Nanobody substitutions against citrate lyase subunit gamma

The target is citrate lyase subunit gamma: MIEAGTHEKGDVFVSIEEGKREVIVKSKLERLYGDAIRETVEEVTRGIEAKIVVEDLGALDWVLRARLEAAIRKYGGEKI

The starting nanobody, numbered sequentially, is: EVQLVESGGGLVQAGGSLRLSCVASGISFSLPYMAWYRQPPGNERDWVATILGKKRFYADSVKGRFTVSRDNAKNTLYLQMNSLEPEDTATYYCWDYRRQIWGQGTLVTVSS

Backbone model:
Amino acid sequence: MIEAGTHEKGDVFVSIEEGKREVIVKSKLERLYGDAIRETVEEVTRGIEAKIVVEDLGALDWVLRARLEAAIRKYGGEKI
Amino acid sequence: EVQLVESGGGLVQAGGSLRLSCVASGISFSLPYMAWYRQPPGNERDWVATILGKKRFYADSVKGRFTVSRDNAKNTLYLQMNSLEPEDTATYYCWDYRRQIWGQGTLVTVSS
Repeated sequence: MIEAGTHEKGDVFVSIEEGKREVIVKSKLERLYGDAIRETVEEVTRGIEAKIVVEDLGALDWVLRARLEAAIRKYGGEKI
Repeated sequence: EVQLVESGGGLVQAGGSLRLSCVASGISFSLPYMAWYRQPPGNERDWVATILGKKRFYADSVKGRFTVSRDNAKNTLYLQMNSLEPEDTATYYCWDYRRQIWGQGTLVTVSS
């Protein structure tokens, strides 16, 4: 299991583990931004066949993208 | 700036093979997070294959026929396409996940 980010307010926690592609988004702001968050996760992680879990605690879009990129790079074997 | 340039496209008979190249220029870099996409005529751009460090992922439609690879010394990403079918006809693009940039594309036409 590869992880990036934190469970702090204004952050997002991302985990990636081997398996069939599955994208799970858990957000405190589900009703307002859930579709937008899910769309961003699908876009950034497209082509990655893994289980991806995103736990959002009010992160701005650039934070979400940064955490996703960090998790993806770690999953590919890059030291960060 | 970093630029991606695809080449190697052309007209090929069904059952044939092609190797596409995507050369990165502007800066020297490793190519750990790259993908190939394709846009069939009149359709949206579809994912084909991803190289992510040591991992490789393929769309179901190309598994067993296409192979993605890289040569870091040449800053080049490759797509080896074997057993080509008319349905593989498309403009092929490389994609850099980190920089969020596309190449210009190279046209592959597979005739029956």

Nothing here is measured: all structures and effects on binding are computed predictions.

1. Problem: How does T50I with F57Y change binding to the target? Solution: It erodes predicted binding. Binder T50 hydrogen-bonds to the target's G47 backbone, and binder F57 rests against target I48 and E49. The variant cannot be placed reliably. Isoleucine lacks threonine's hydrogen-bonding hydroxyl, though either substitution could be responsible.

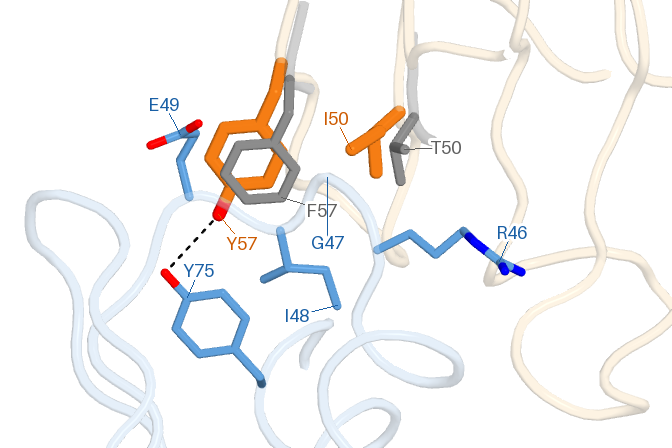
T50I and F57Y near target G47, I48 and E49, with old side chains gray, new ones orange and target residues blue. Throughout, dashed lines are the polar contacts of just the one model drawn; some don't hold up in repeat predictions, and the text doesn't count them.

2. Problem: Is binding worse or better with F57Y and R98Q? Solution: Worse, as modelled. Binder R98 sits near target R73, so glutamine should ease repulsion between positive charges, yet no dependable pose emerges. Both setbacks share F57Y, which suggests, without proving, that its added hydroxyl is unwelcome by target I48 and E49.

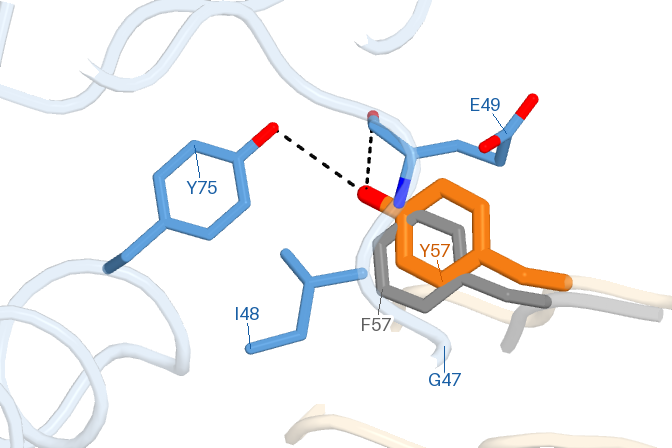
F57Y beside target I48, E49 and Y75.

3. Problem: Do L52H and K55Q make the binder stick better? Solution: No, predicted binding is far worse. In CDR2, binder L52 nestles against target I48, I72 and G76, while binder K55 forms a salt bridge with target E18 and leans on Y75. The new pose is uncertain, plausibly because hydrophobic contact and charge pairing both suffer.

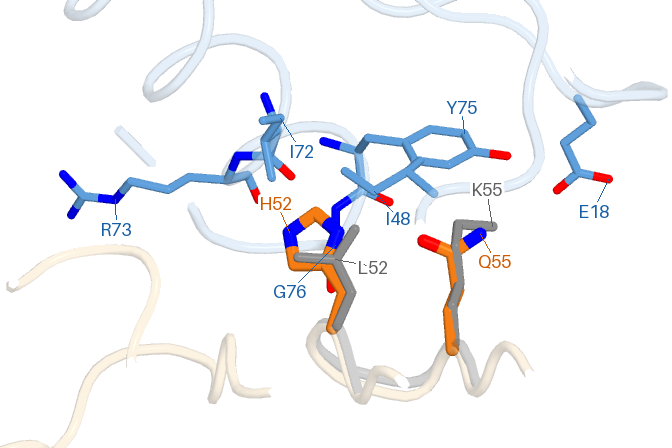
L52H and K55Q overlaid on the earlier pose, near target E18, I48 and I72.

4. Problem: Do P32N and K55Y reduce the binder's hold? Solution: Yes, the expected hold is greatly reduced, with no trustworthy placement. Binder P32 has no lasting target contact, so suspicion falls on K55Y: tyrosine cannot replace the salt bridge to target E18.

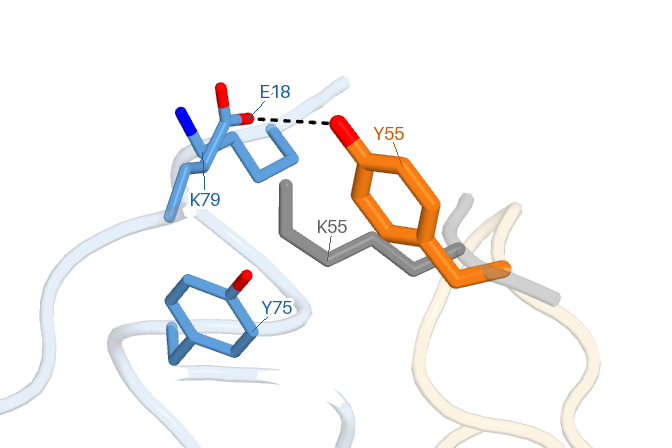
K55Y beside target E18, Y75 and K79.

5. Problem: Would swapping the running best for the Y33N, T50H and L52Y variant improve binding? Solution: No, a large setback is predicted. Binder Y33 originally lies against target E78, and binder T50 and L52 meet the target's G47–I48 loop. Bulkier rings may crowd that loop, but the unresolved pose leaves the cause open.

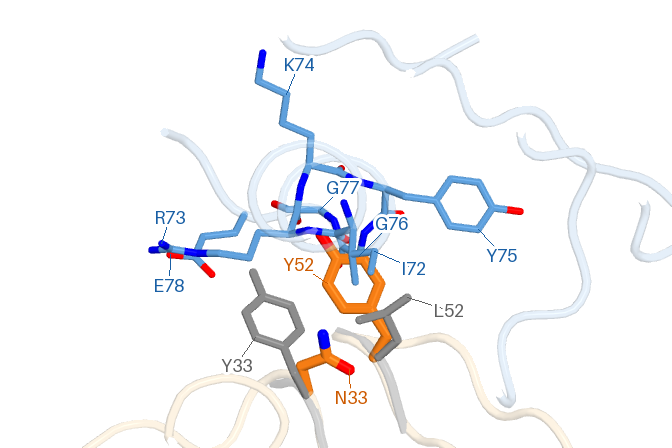
L52Y and Y33N overlaid on the earlier pose, near target I72, G76 and E78.

6. Problem: What do Y97Q and R98F do to binding? Solution: They greatly boost predicted binding, and this variant becomes the running best. In CDR3, binder Y97's hydrogen bond to the target's R46 backbone gives way to one from Q97 to the E43 backbone. Binder F98 settles against the target helix at E69, I72 and R73. Trading a repelling charge for a nonpolar ring plausibly helps, although neither substitution is tested alone.

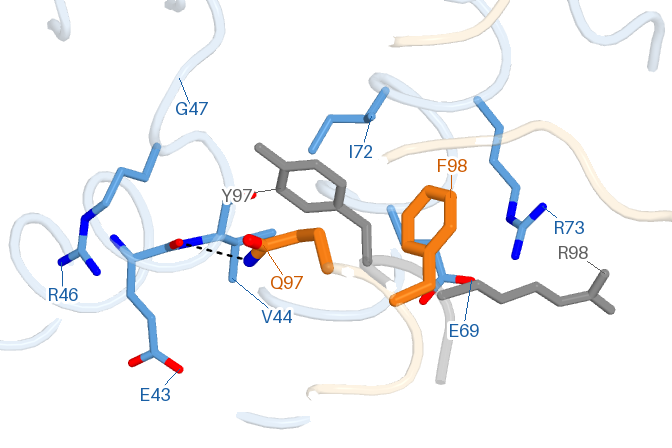
Y97Q and R98F near target E43, R46, E69, I72 and R73.

7. Problem: Is binding worse or better with F29S, K54A and Q100R? Solution: Neither; the prediction is about unchanged, and the running best stays. Binder position 29 makes no stable contact, and 54 only grazes target G76, before and after. Binder R100 turns a faint contact with target E43 into a salt bridge but approaches positive R65, so attraction and repulsion may cancel.

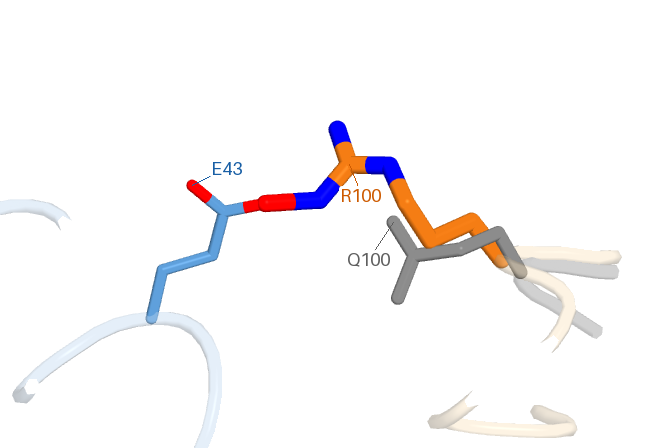
Q100R beside target E43.

8. Problem: Do T50L and K54A help the binder stick? Solution: No, they make computed binding worse. Binder L50 touches target G47 and I48, and binder W47 gains contact with target R46, but the hydrogen bond to the G47 backbone disappears. Since binder position 54 still just brushes target G76, that lost bond is the likelier cause.

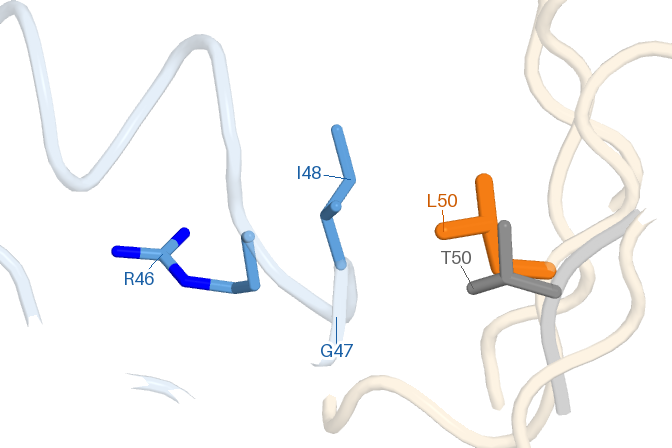
T50L beside target R46, G47 and I48.

9. Problem: Do T50R and G53I loosen the hold on the target? Solution: Yes, the modelled hold is much weaker, and the pose is unreliable. Binder G53 scarcely reaches target G76, whereas binder T50 fits closely against target G47. A long, charged arginine may not fit there, though isoleucine could also contribute.

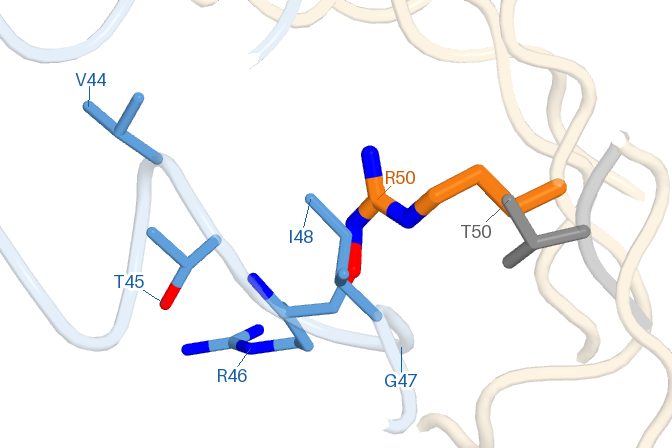
T50R near target V44 through I48.

10. Problem: Would adding P32D and F57L improve the running best? Solution: No, it is predicted to be a lateral change and is not kept. Binder position 32 stays disengaged, while L57 retains target I48 but loses E49. The pose shifts: binder Y33 trades target V44, R46 and I48 for R73 and E78, and binder W47 hydrogen-bonds to the target's G47 backbone. These gains and losses may balance.

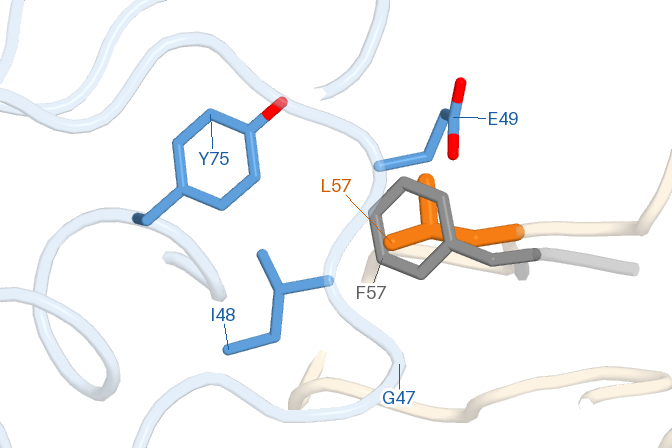
F57L beside target I48, E49 and Y75.

11. Problem: How do Y33N, K54A and Q100R change binding? Solution: They boost predicted binding, and all are carried forward. Binder Y33 hydrogen-bonds to the target's V44 and R46 backbone and contacts I48 and I72; the smaller N33 merely skims I72. Binder A54 and R100 behave as in trial 7. That neutral result points toward Y33N, but its lost contacts do not explain the gain.

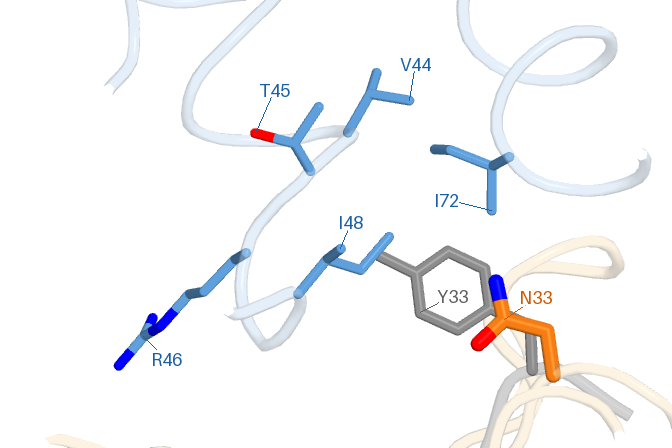
Y33N near target V44, R46, I48 and I72.

12. Problem: Is binding worse or better with P32D, L52Q and F98Y? Solution: Far worse, by prediction, with no convincing pose. Binder P32 lacks a steady partner, but binder L52 and F98 both cover target I72. Making them more polar probably suits that hydrophobic side chain poorly.

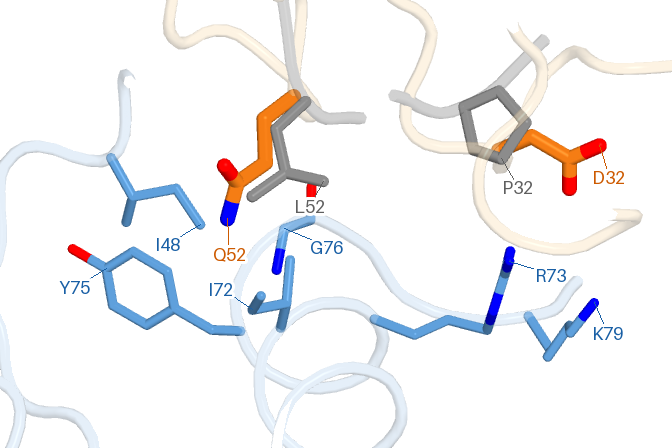
L52Q and P32D with target I48, I72 and G76.

13. Problem: Does the binder stick better with F57I and Q97E? Solution: No, expected binding is far worse, and its placement is uncertain. The binder loses the ring lying along target I48 and E49. Binder Q97 hydrogen-bonds to the target's V44 backbone in the running best, and charged glutamate cannot donate such a bond. Either loss could matter.

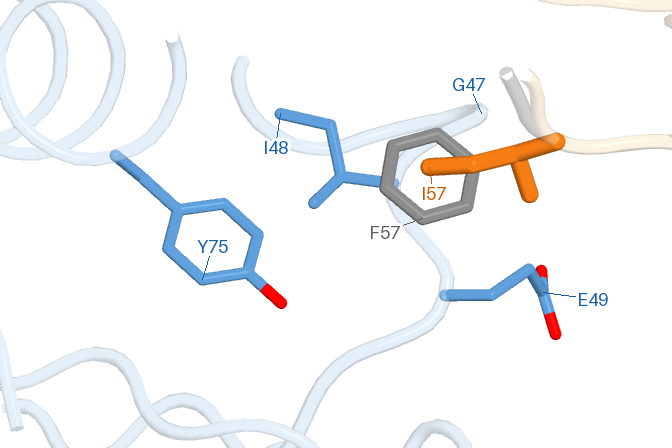
F57I overlaid on the earlier pose, near target I48, E49 and Y75.

14. Problem: Do P32K and G53L reduce the binder's hold? Solution: No, the predicted hold becomes much firmer, and both join the running best. Where binder G53 hardly meets target G76, L53 lies against G77 and E78. Binder N33 gains a hydrogen bond to target E78, binder A54 a backbone-to-backbone bond with target G76, and binder F57 contact with target Y75. Binder position 32 still has no steady contact, so leucine seating CDR2 against the target loop is the likelier explanation.

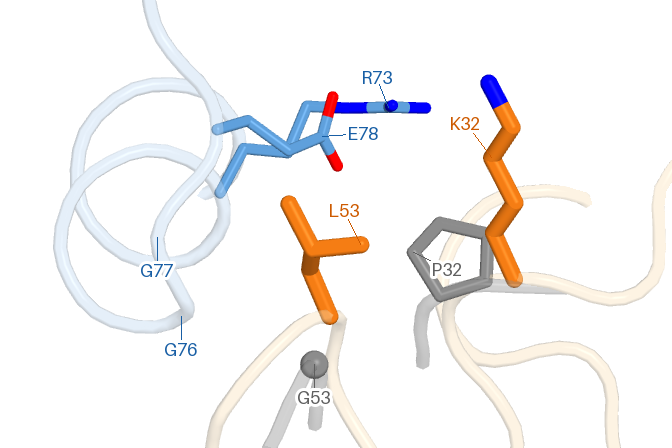
G53L and P32K with target G76, G77 and E78.

15. Problem: Would the K55V and F98K variant improve on the running best? Solution: No, it is a large computed setback, without a reliable pose. Valine cannot form the salt bridge to target E18, and lysine replaces the binder's ring with a positive charge near target R73. Both plausibly hurt.

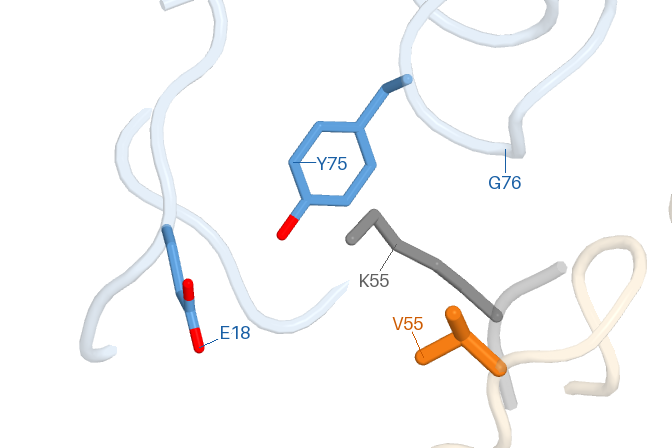
K55V beside target E18, Y75 and G76.

16. Problem: What effect do F29S and F98Y have on binding? Solution: They sharply erode predicted binding. Binder Y98 keeps target E69 but loses I72 and R73. Hydrogen bonds also vanish from binder N33 to target E78, and from binder R45 and Q97 to target R46. Binder position 29 remains without a stable contact, and F29S is tolerated in trial 7, so tyrosine's extra hydroxyl is the probable cause.

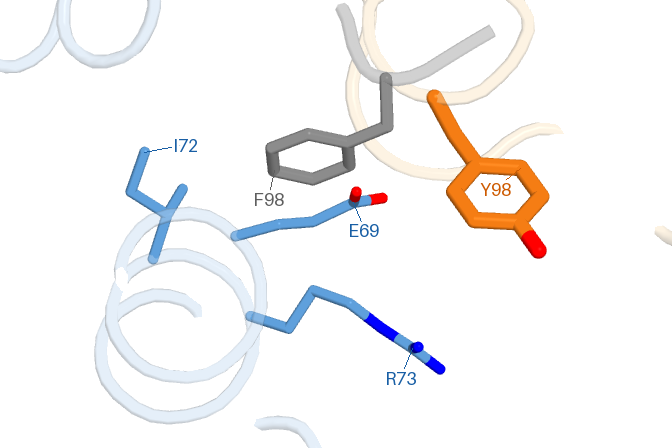
F98Y beside target E69, I72 and R73.

17. Problem: Is binding worse or better with L52A and F98P? Solution: Far worse, as modelled, and no pose can be trusted. Alanine is probably too short to span target I48, I72 and G76, while proline removes the aromatic ring and constrains the binder's CDR3 backbone.

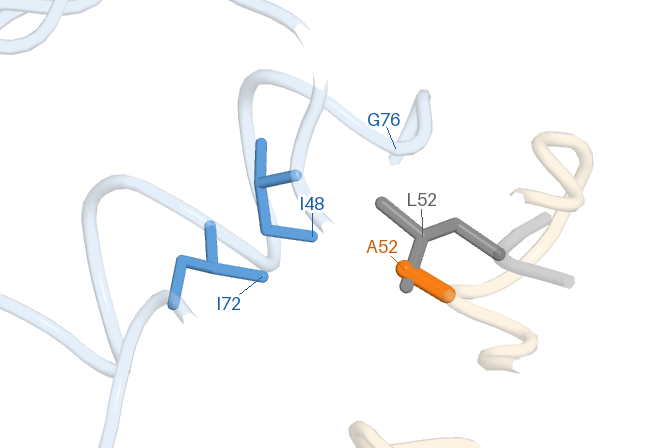
L52A beside target I48, I72 and G76.

18. Problem: Do L52N and F98Y make the binder stick better? Solution: No, predicted binding is far worse, with the pose unsettled. Both bring polar groups to binder positions that cover target I72. F98Y is already suspect, so the separate cost of asparagine is unknown.

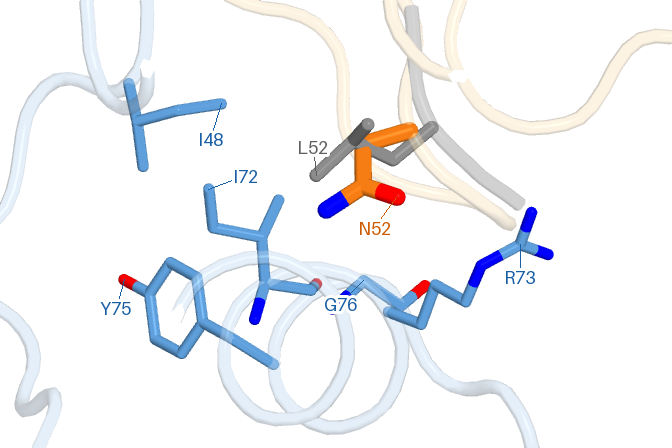
L52N overlaid on the earlier pose, near target I48, I72 and G76.

19. Problem: Do N33Y and A54R weaken the binder's hold? Solution: Yes, the expected hold is reduced. Binder Y33 keeps the hydrogen bond to target E78 and adds contact with R73. Binder R54 keeps the backbone bond to target G76 and adds a bond to G77's backbone. Binder T50 and L53 gain contact with target G47 and G76, respectively. However, binder R45 loses its bond to target R46 and binder L52 leaves target G76, losses that may outweigh the additions.

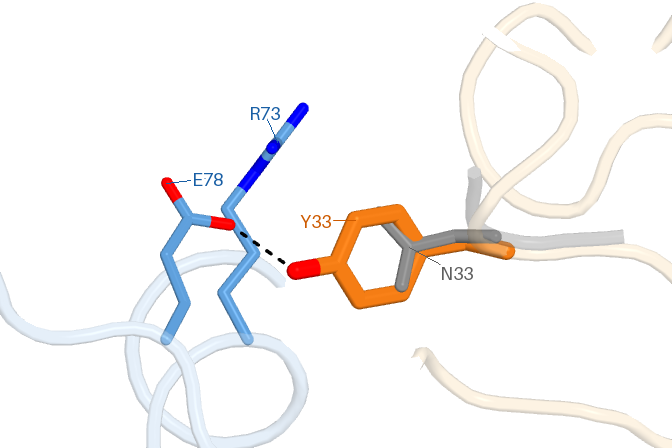
N33Y beside target R73 and E78.

The overall best comes from trial 14, carries P32K, Y33N, G53L, K54A, Y97Q, R98F and Q100R, and is predicted to bind far better than the start, with a confidently modelled interface: EVQLVESGGGLVQAGGSLRLSCVASGISFSLKNMAWYRQPPGNERDWVATILLAKRFYADSVKGRFTVSRDNAKNTLYLQMNSLEPEDTATYYCWDQFRRIWGQGTLVTVSS

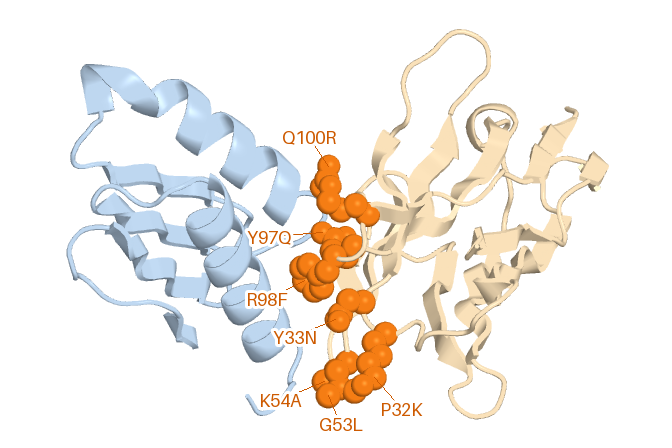
The final complex, with the target pale blue, the binder pale orange and substituted side chains as orange spheres.

The predictions favor nonpolar binder side chains over the target's helix and neighboring loops: F98 against target E69, I72 and R73; L52 against I48, I72 and G76; L53 against G77 and E78; and F57 against I48, E49 and Y75.

Around these, they favor well-placed polar groups on the binder: a small hydroxyl at 50 for the target's G47 backbone, a positive charge at 55 for target E18, and amides at 33 for target E78 and at 97 for the target's V44 and R46 backbone. Binder framework residues Y37, R45 and W47 support the target's R46–E49 loop. Binder R100 pairs with target E43, though its own benefit is unproven.

The predictions argue against added polarity at binder positions 52 and 98, even tyrosine for phenylalanine, and against enlarging T50 or removing K55's charge. Because substitutions come in groups, these preferences remain inferences, and extra contacts alone do not ensure better predicted binding.